A surface of methionines, alanines and glycines, edged with positive charge, poses an awkward chemical problem: it offers few side-chain hydrogen bonds, and its longer side chains are flexible. That was the site here, a mostly helical patch on an SCP2 sterol-binding domain-containing protein from Paracoccaceae. All structures and binding effects below are model predictions, and experiments might show something different.

The target sequence: MSEMVKAGVKALRKKVGDRKFDGSVRFVIRDEGSIRIDENGVSIDDSDAEVTLTASVDTFRGIIEGKVKPATAFMTGRLKVDGSMGTAMKLAGLLG

The starting nanobody, numbered sequentially along its chain: EVQLVESGGGLVQAGGSLRLSCVASGITSSLEAAAWYRQPPGNERDWVATIFGDEIIDADSVKGRFTVSRDNAKNTLYLQMNSLEPEDTATYYCWDLDRAIWGQGTLVTVSS

At the start, the nanobody's CDR2 and CDR3 shared the interface with framework residues Y37, W47 and W102. Several of these elements converged on the target's M89.

Step 1 was W95I, in CDR3, where the tryptophan lay against the target's A92 and G96. The variant was predicted to be a far weaker hit than the starting design, and had no reliable binding pose. Such small target residues probably need a broad ring to cover them.

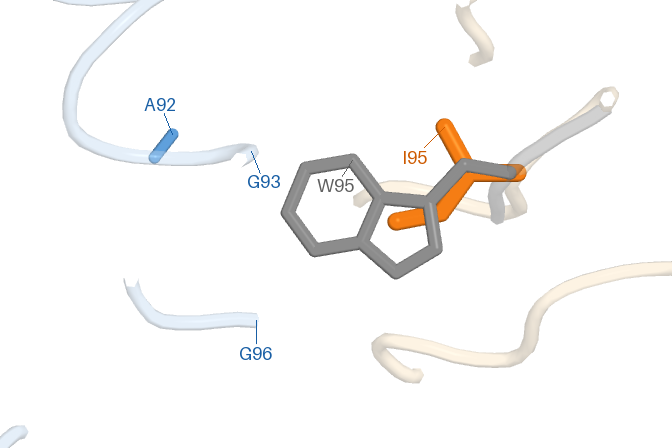
W95I overlaid on the earlier pose near target A92, G93 and G96, with the old side chain gray, the new one orange and target residues blue. Dashes in these pictures mark polar contacts in a single prediction; the discussion ignores those that don't recur across predictions.

Step 2 combined W95L with L97M, also in CDR3. W95 covered target A92 and G96, while L97 touched target A71 and M89. The pair was classed as reducing predicted affinity, and its placement was uncertain. Losing the ring may again have mattered, although the methionine's part could not be separated.

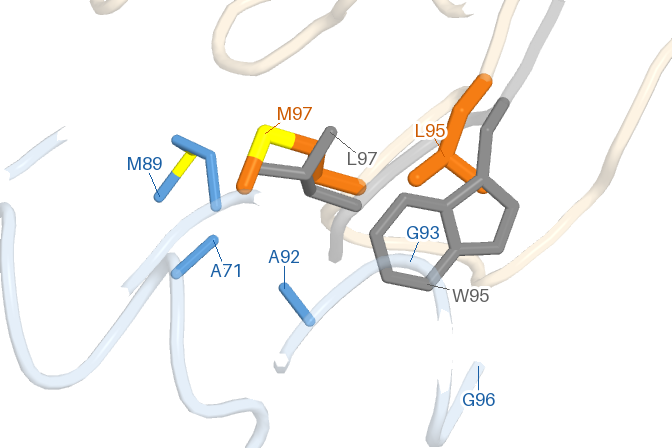
W95L and L97M near target A71, M89, A92 and G96.

Step 3 was D98L, removing a CDR3 aspartate that touched target K69 and hydrogen-bonded to target T72. Modelled binding got better, and this became the best design so far. The leucine rested on target A71 and M75, while the binder's E44, W47 and A100 gained contacts with target R19, K90 and K69, respectively. Burying nonpolar surface apparently outweighed the lost hydrogen bond.

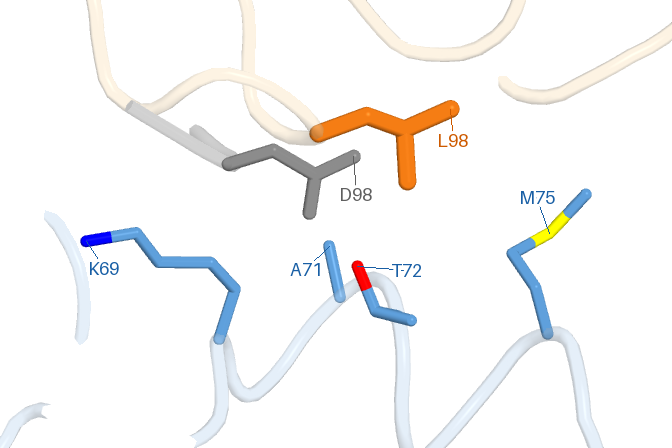
D98L beside target K69, A71, T72 and M75.

Step 4 added I57M and L98Y to the D98L design. I57, in CDR2, touched target M85, and L98 touched target A71 and M75. The combination appeared highly detrimental to predicted binding, leaving no dependable pose. A bulkier ring or a floppier chain could each have spoiled the fit.

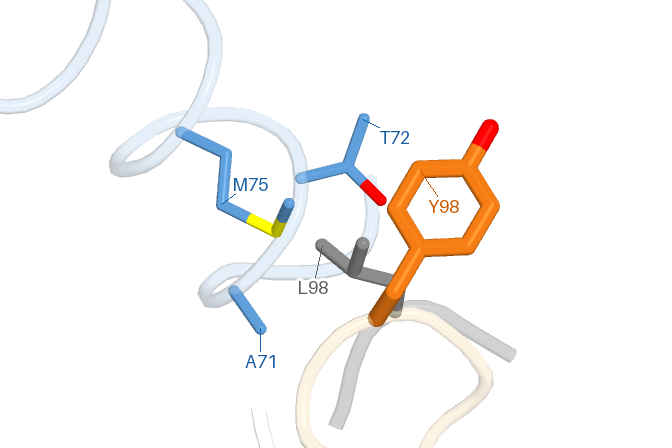
L98Y beside target A71, T72 and M75.

Step 5 tried L97N alone, replacing the leucine against target A71 and M89. This was a far weaker predicted hit than the best design so far, with no settled pose. Asparagine is close to leucine in size, so the likely trouble was a polar amide among nonpolar neighbors.

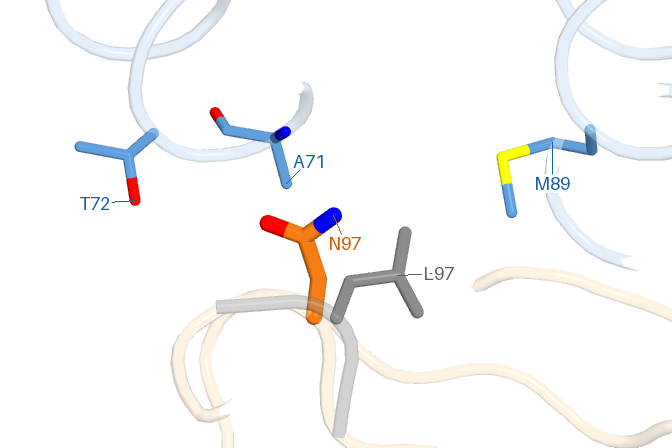
L97N overlaid on the earlier pose near target A71, T72 and M89.

Step 6 paired I57N with L98F, changing the contacts with target M85 and with target A71 and M75, respectively. The prediction classed it as strongly affinity-reducing and gave no trustworthy complex. Either polarity beside the target methionine or an oversized ring at binder position 98 might have been responsible.

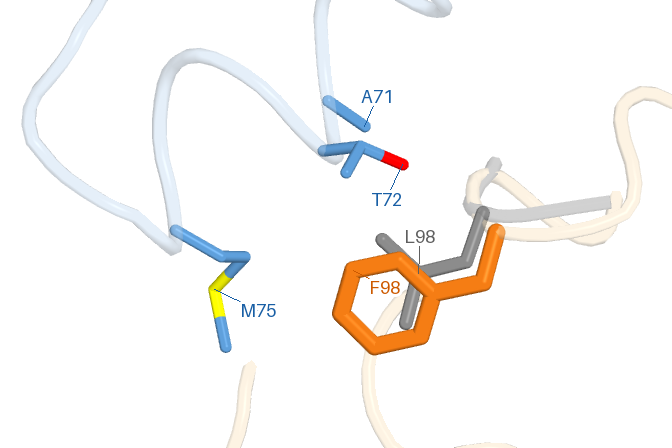
L98F overlaid on the earlier pose near target A71, T72 and M75.

Step 7 made A35F in CDR1 and F52L in CDR2. A35 only grazed target M89, and F52 by then lay against target F74 and M75. Computed binding got much worse, and the nanobody could not be placed with confidence. The new ring may have lacked room, or the old one may have been needed.

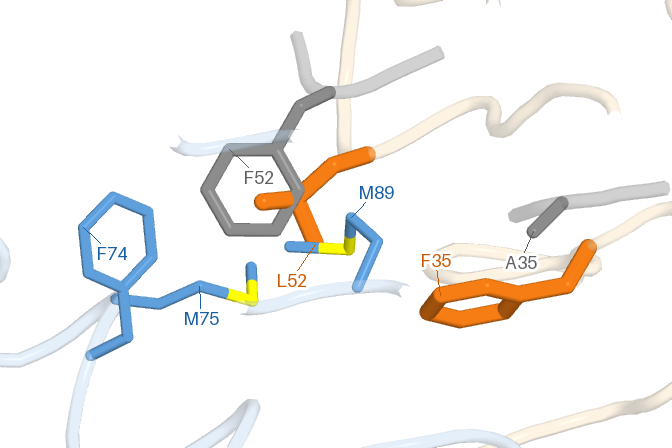
A35F and F52L near target F74, M75 and M89.

Step 8 introduced I57E and L97R, where isoleucine had met target M85 and leucine had met target A71 and M89. These appeared very damaging to predicted binding, and no clear pose emerged. Both brought charge to nonpolar contacts, where shedding water would probably be costly.

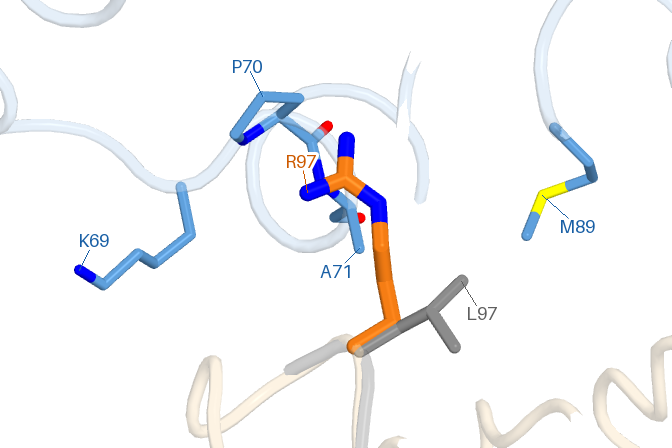
L97R overlaid on the earlier pose near target K69, P70, A71 and M89.

Step 9 combined A35T, at the marginal contact with target M89, and L97K, at the contact with target A71 and M89. The modelled hit was much weaker than the best design so far, with its orientation unresolved. Lysine plausibly shared asparagine's polarity problem, though the threonine may have contributed.

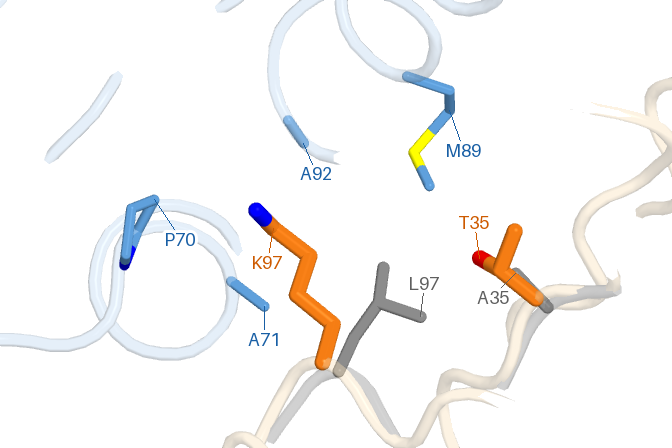
A35T and L97K overlaid on the earlier pose near target P70, A71, M89 and A92.

Step 10 was L97M with L98Y, changing adjacent leucines that together covered target A71, M75 and M89. The pair fell into the strongly affinity-reducing class in the predictions, without a credible pose. Both replacements were largely hydrophobic, suggesting that shape mattered too.

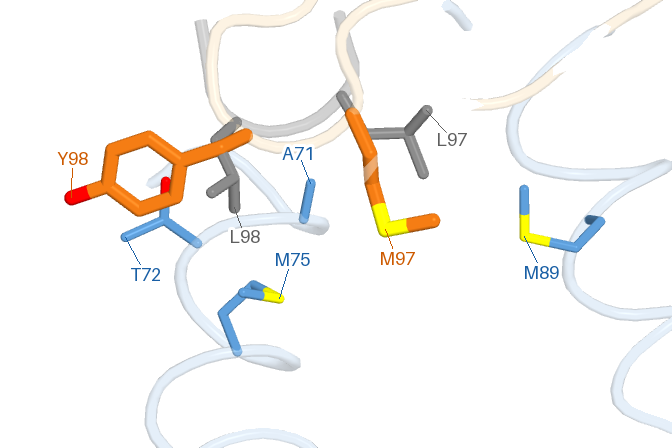
L97M and L98Y near target A71, T72, M75 and M89.

Step 11 brought T50I in CDR2 together with L97P. Both original residues touched target M89, and L97 also reached target A71. Expected binding got far worse, and no convincing complex formed. Proline could have distorted CDR3, or isoleucine could have crowded the target methionine.

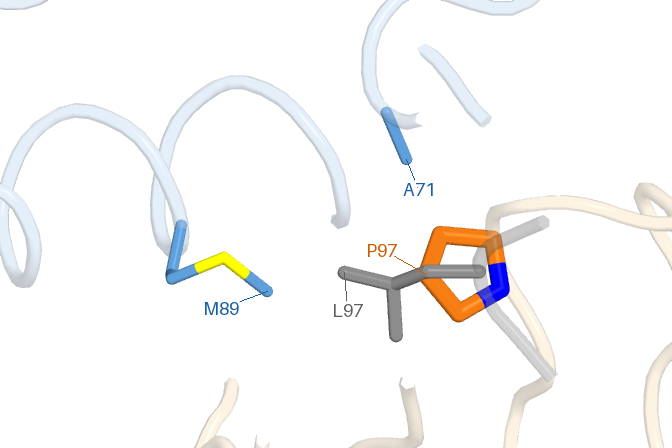
L97P overlaid on the earlier pose near target A71 and M89.

Step 12 made F52H and I57L in CDR2, where F52 met target F74 and M75 and I57 met target M85. The substitutions appeared severely detrimental to modelled binding, with no stable placement. Histidine's smaller, more polar ring may have suited the patch poorly, though leucine's different branching could not be excluded.

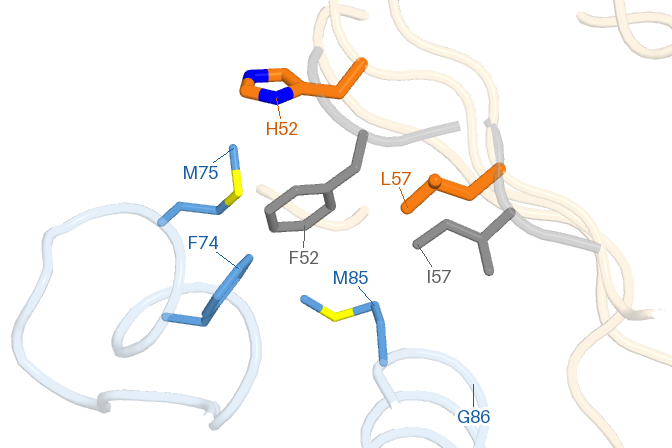
F52H and I57L near target F74, M75, M85 and G86.

Step 13 combined A33F in CDR1 with A100E in CDR3. A33 had no consistent target contact, and A100 touched target K69. This was predicted to be a far stronger hit, and became the best design so far. F33 nestled among target A71, F74, M75 and M89, E100 kept the contact with target K69, and the backbone of binder L98 gained a hydrogen bond to that lysine. Filling a vacant hydrophobic hollow was a plausible explanation, as was placing an acid near a positive charge, but neither substitution was tested alone.

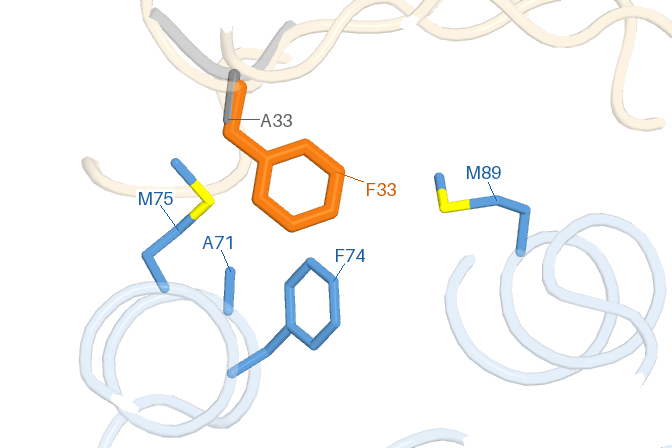
A33F among target A71, F74, M75 and M89.

Step 14 built on that design with F52Y and E100D. F52 now touched target F74 and M85, and E100 touched target K69. The pair was classed as enhancing predicted affinity and was carried forward. Y52 and D100 kept the same partners, while the binder L98 backbone lost its hydrogen bond to target K69. The contacts did not explain the gain.

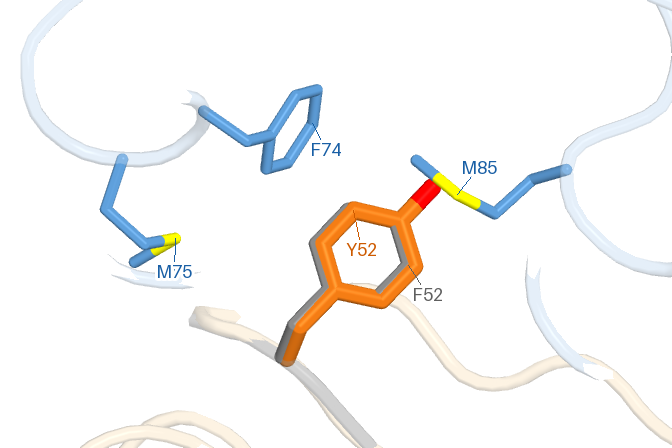
F52Y beside target F74, M75 and M85.

Step 15 tried G53P in CDR2 with L98V. The glycine just brushed target M75, and L98 now rested on target A71 and T72. Predicted binding got much worse, with no reliable pose. Proline may have strained the CDR2 turn, or valine may have been too short to reach.

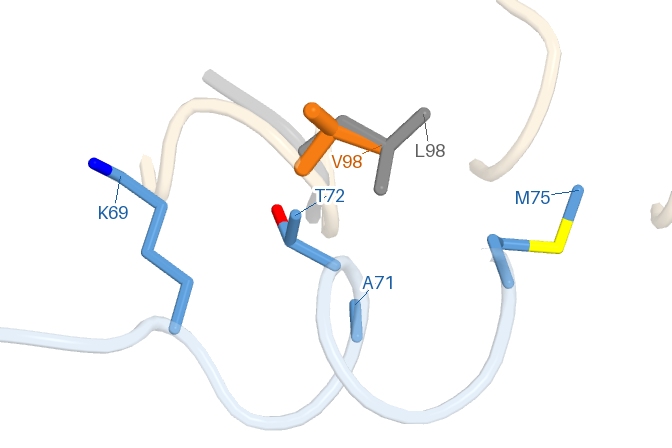
L98V overlaid on the earlier pose near target K69, A71, T72 and M75.

Step 16 paired T50I with L97M, altering the threonine on target M89 and the leucine on target A71 and M89. Together they appeared very harmful to computed binding, and the pose was uncertain. The fit around that target methionine may have left little room for reshaping.

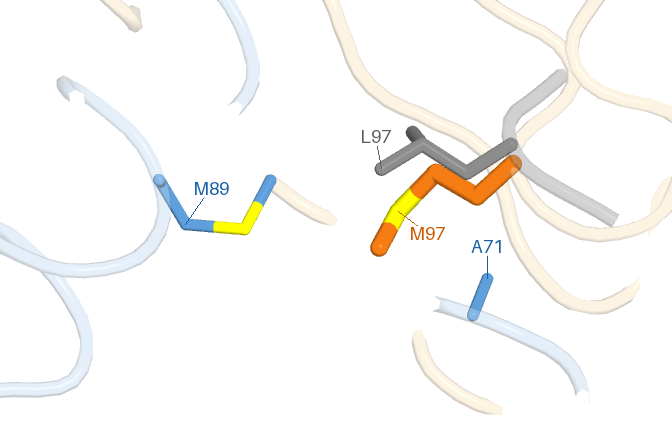
L97M beside target A71 and M89.

Step 17 was F33Y alone, adding a hydroxyl to the ring among target A71, F74, M75 and M89. It was a far weaker predicted hit than the best design so far. Of those partners, Y33 retained only M75, even though binder D100 gained a salt bridge with target K69. The hydroxyl probably could not be accommodated in the nonpolar hollow, and the salt bridge did not compensate.

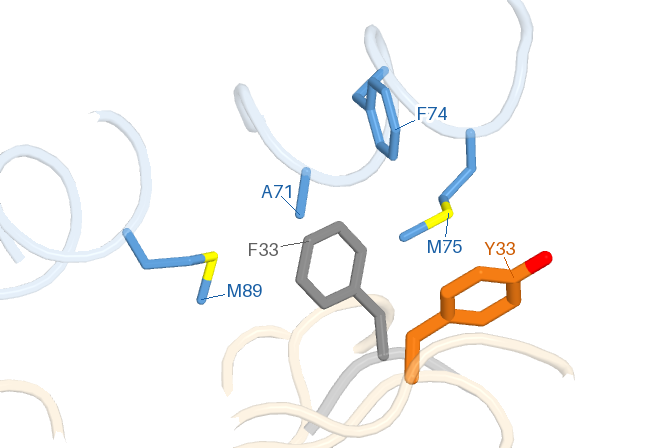
F33Y near target A71, F74, M75 and M89.

Step 18 combined T50L, at the contact with target M89, and L98F, at the contact with target A71 and T72. The prediction classed this as strongly affinity-reducing and yielded no dependable complex. Both side chains grew, so crowding at either position was possible.

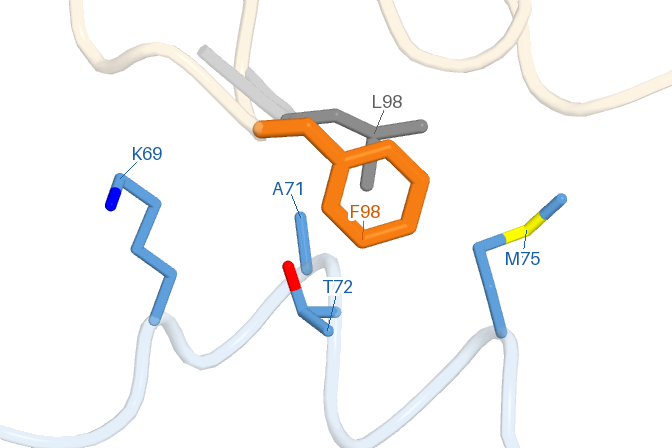
L98F overlaid on the earlier pose near target K69, A71, T72 and M75.

The best design overall came from step 14 and carried A33F, F52Y, D98L and A100D. It was predicted to bind far better than the start, with a confidently modelled interface.

Its sequence: EVQLVESGGGLVQAGGSLRLSCVASGITSSLEFAAWYRQPPGNERDWVATIYGDEIIDADSVKGRFTVSRDNAKNTLYLQMNSLEPEDTATYYCWDLLRDIWGQGTLVTVSS

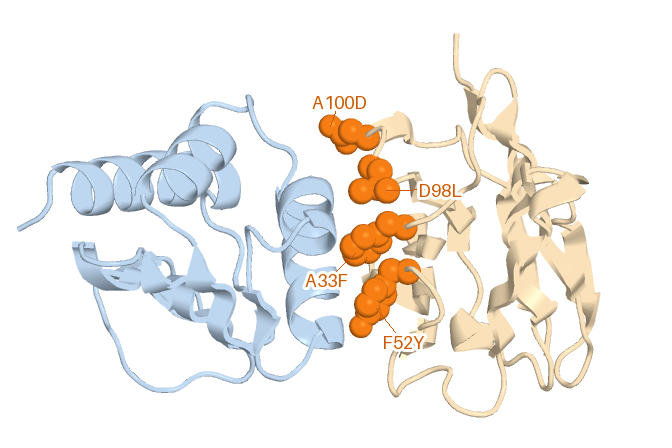
The final complex, with the target pale blue, the binder pale orange and side chains that differ from the start as orange spheres.

For this target, the predictions favored close-fitting nonpolar cover over A71, F74, M75, M85 and M89. On the binder, single substitutions gave the clearest evidence: phenylalanine over tyrosine at 33, tryptophan over isoleucine at 95, leucine over asparagine at 97, and leucine over aspartate at 98. Paired substitutions more tentatively supported phenylalanine or tyrosine at 52, small residues at 35 and 50, glycine at 53, isoleucine at 57, and an acid at 100 beside target K69. The framework completed the interface, with binder W47 against target G86, M89 and K90, and binder Y37 and R45 hydrogen-bonding to the target backbone at M89 and G93, respectively.

The predictions disfavored polar or charged groups in the hydrophobic center, loss of the broad ring over target A92 and G96, and, less certainly, rings at binder position 98 or prolines at 53 and 97. Hydrophobicity alone was not enough, since even conservative nonpolar swaps often came with weaker predicted binding.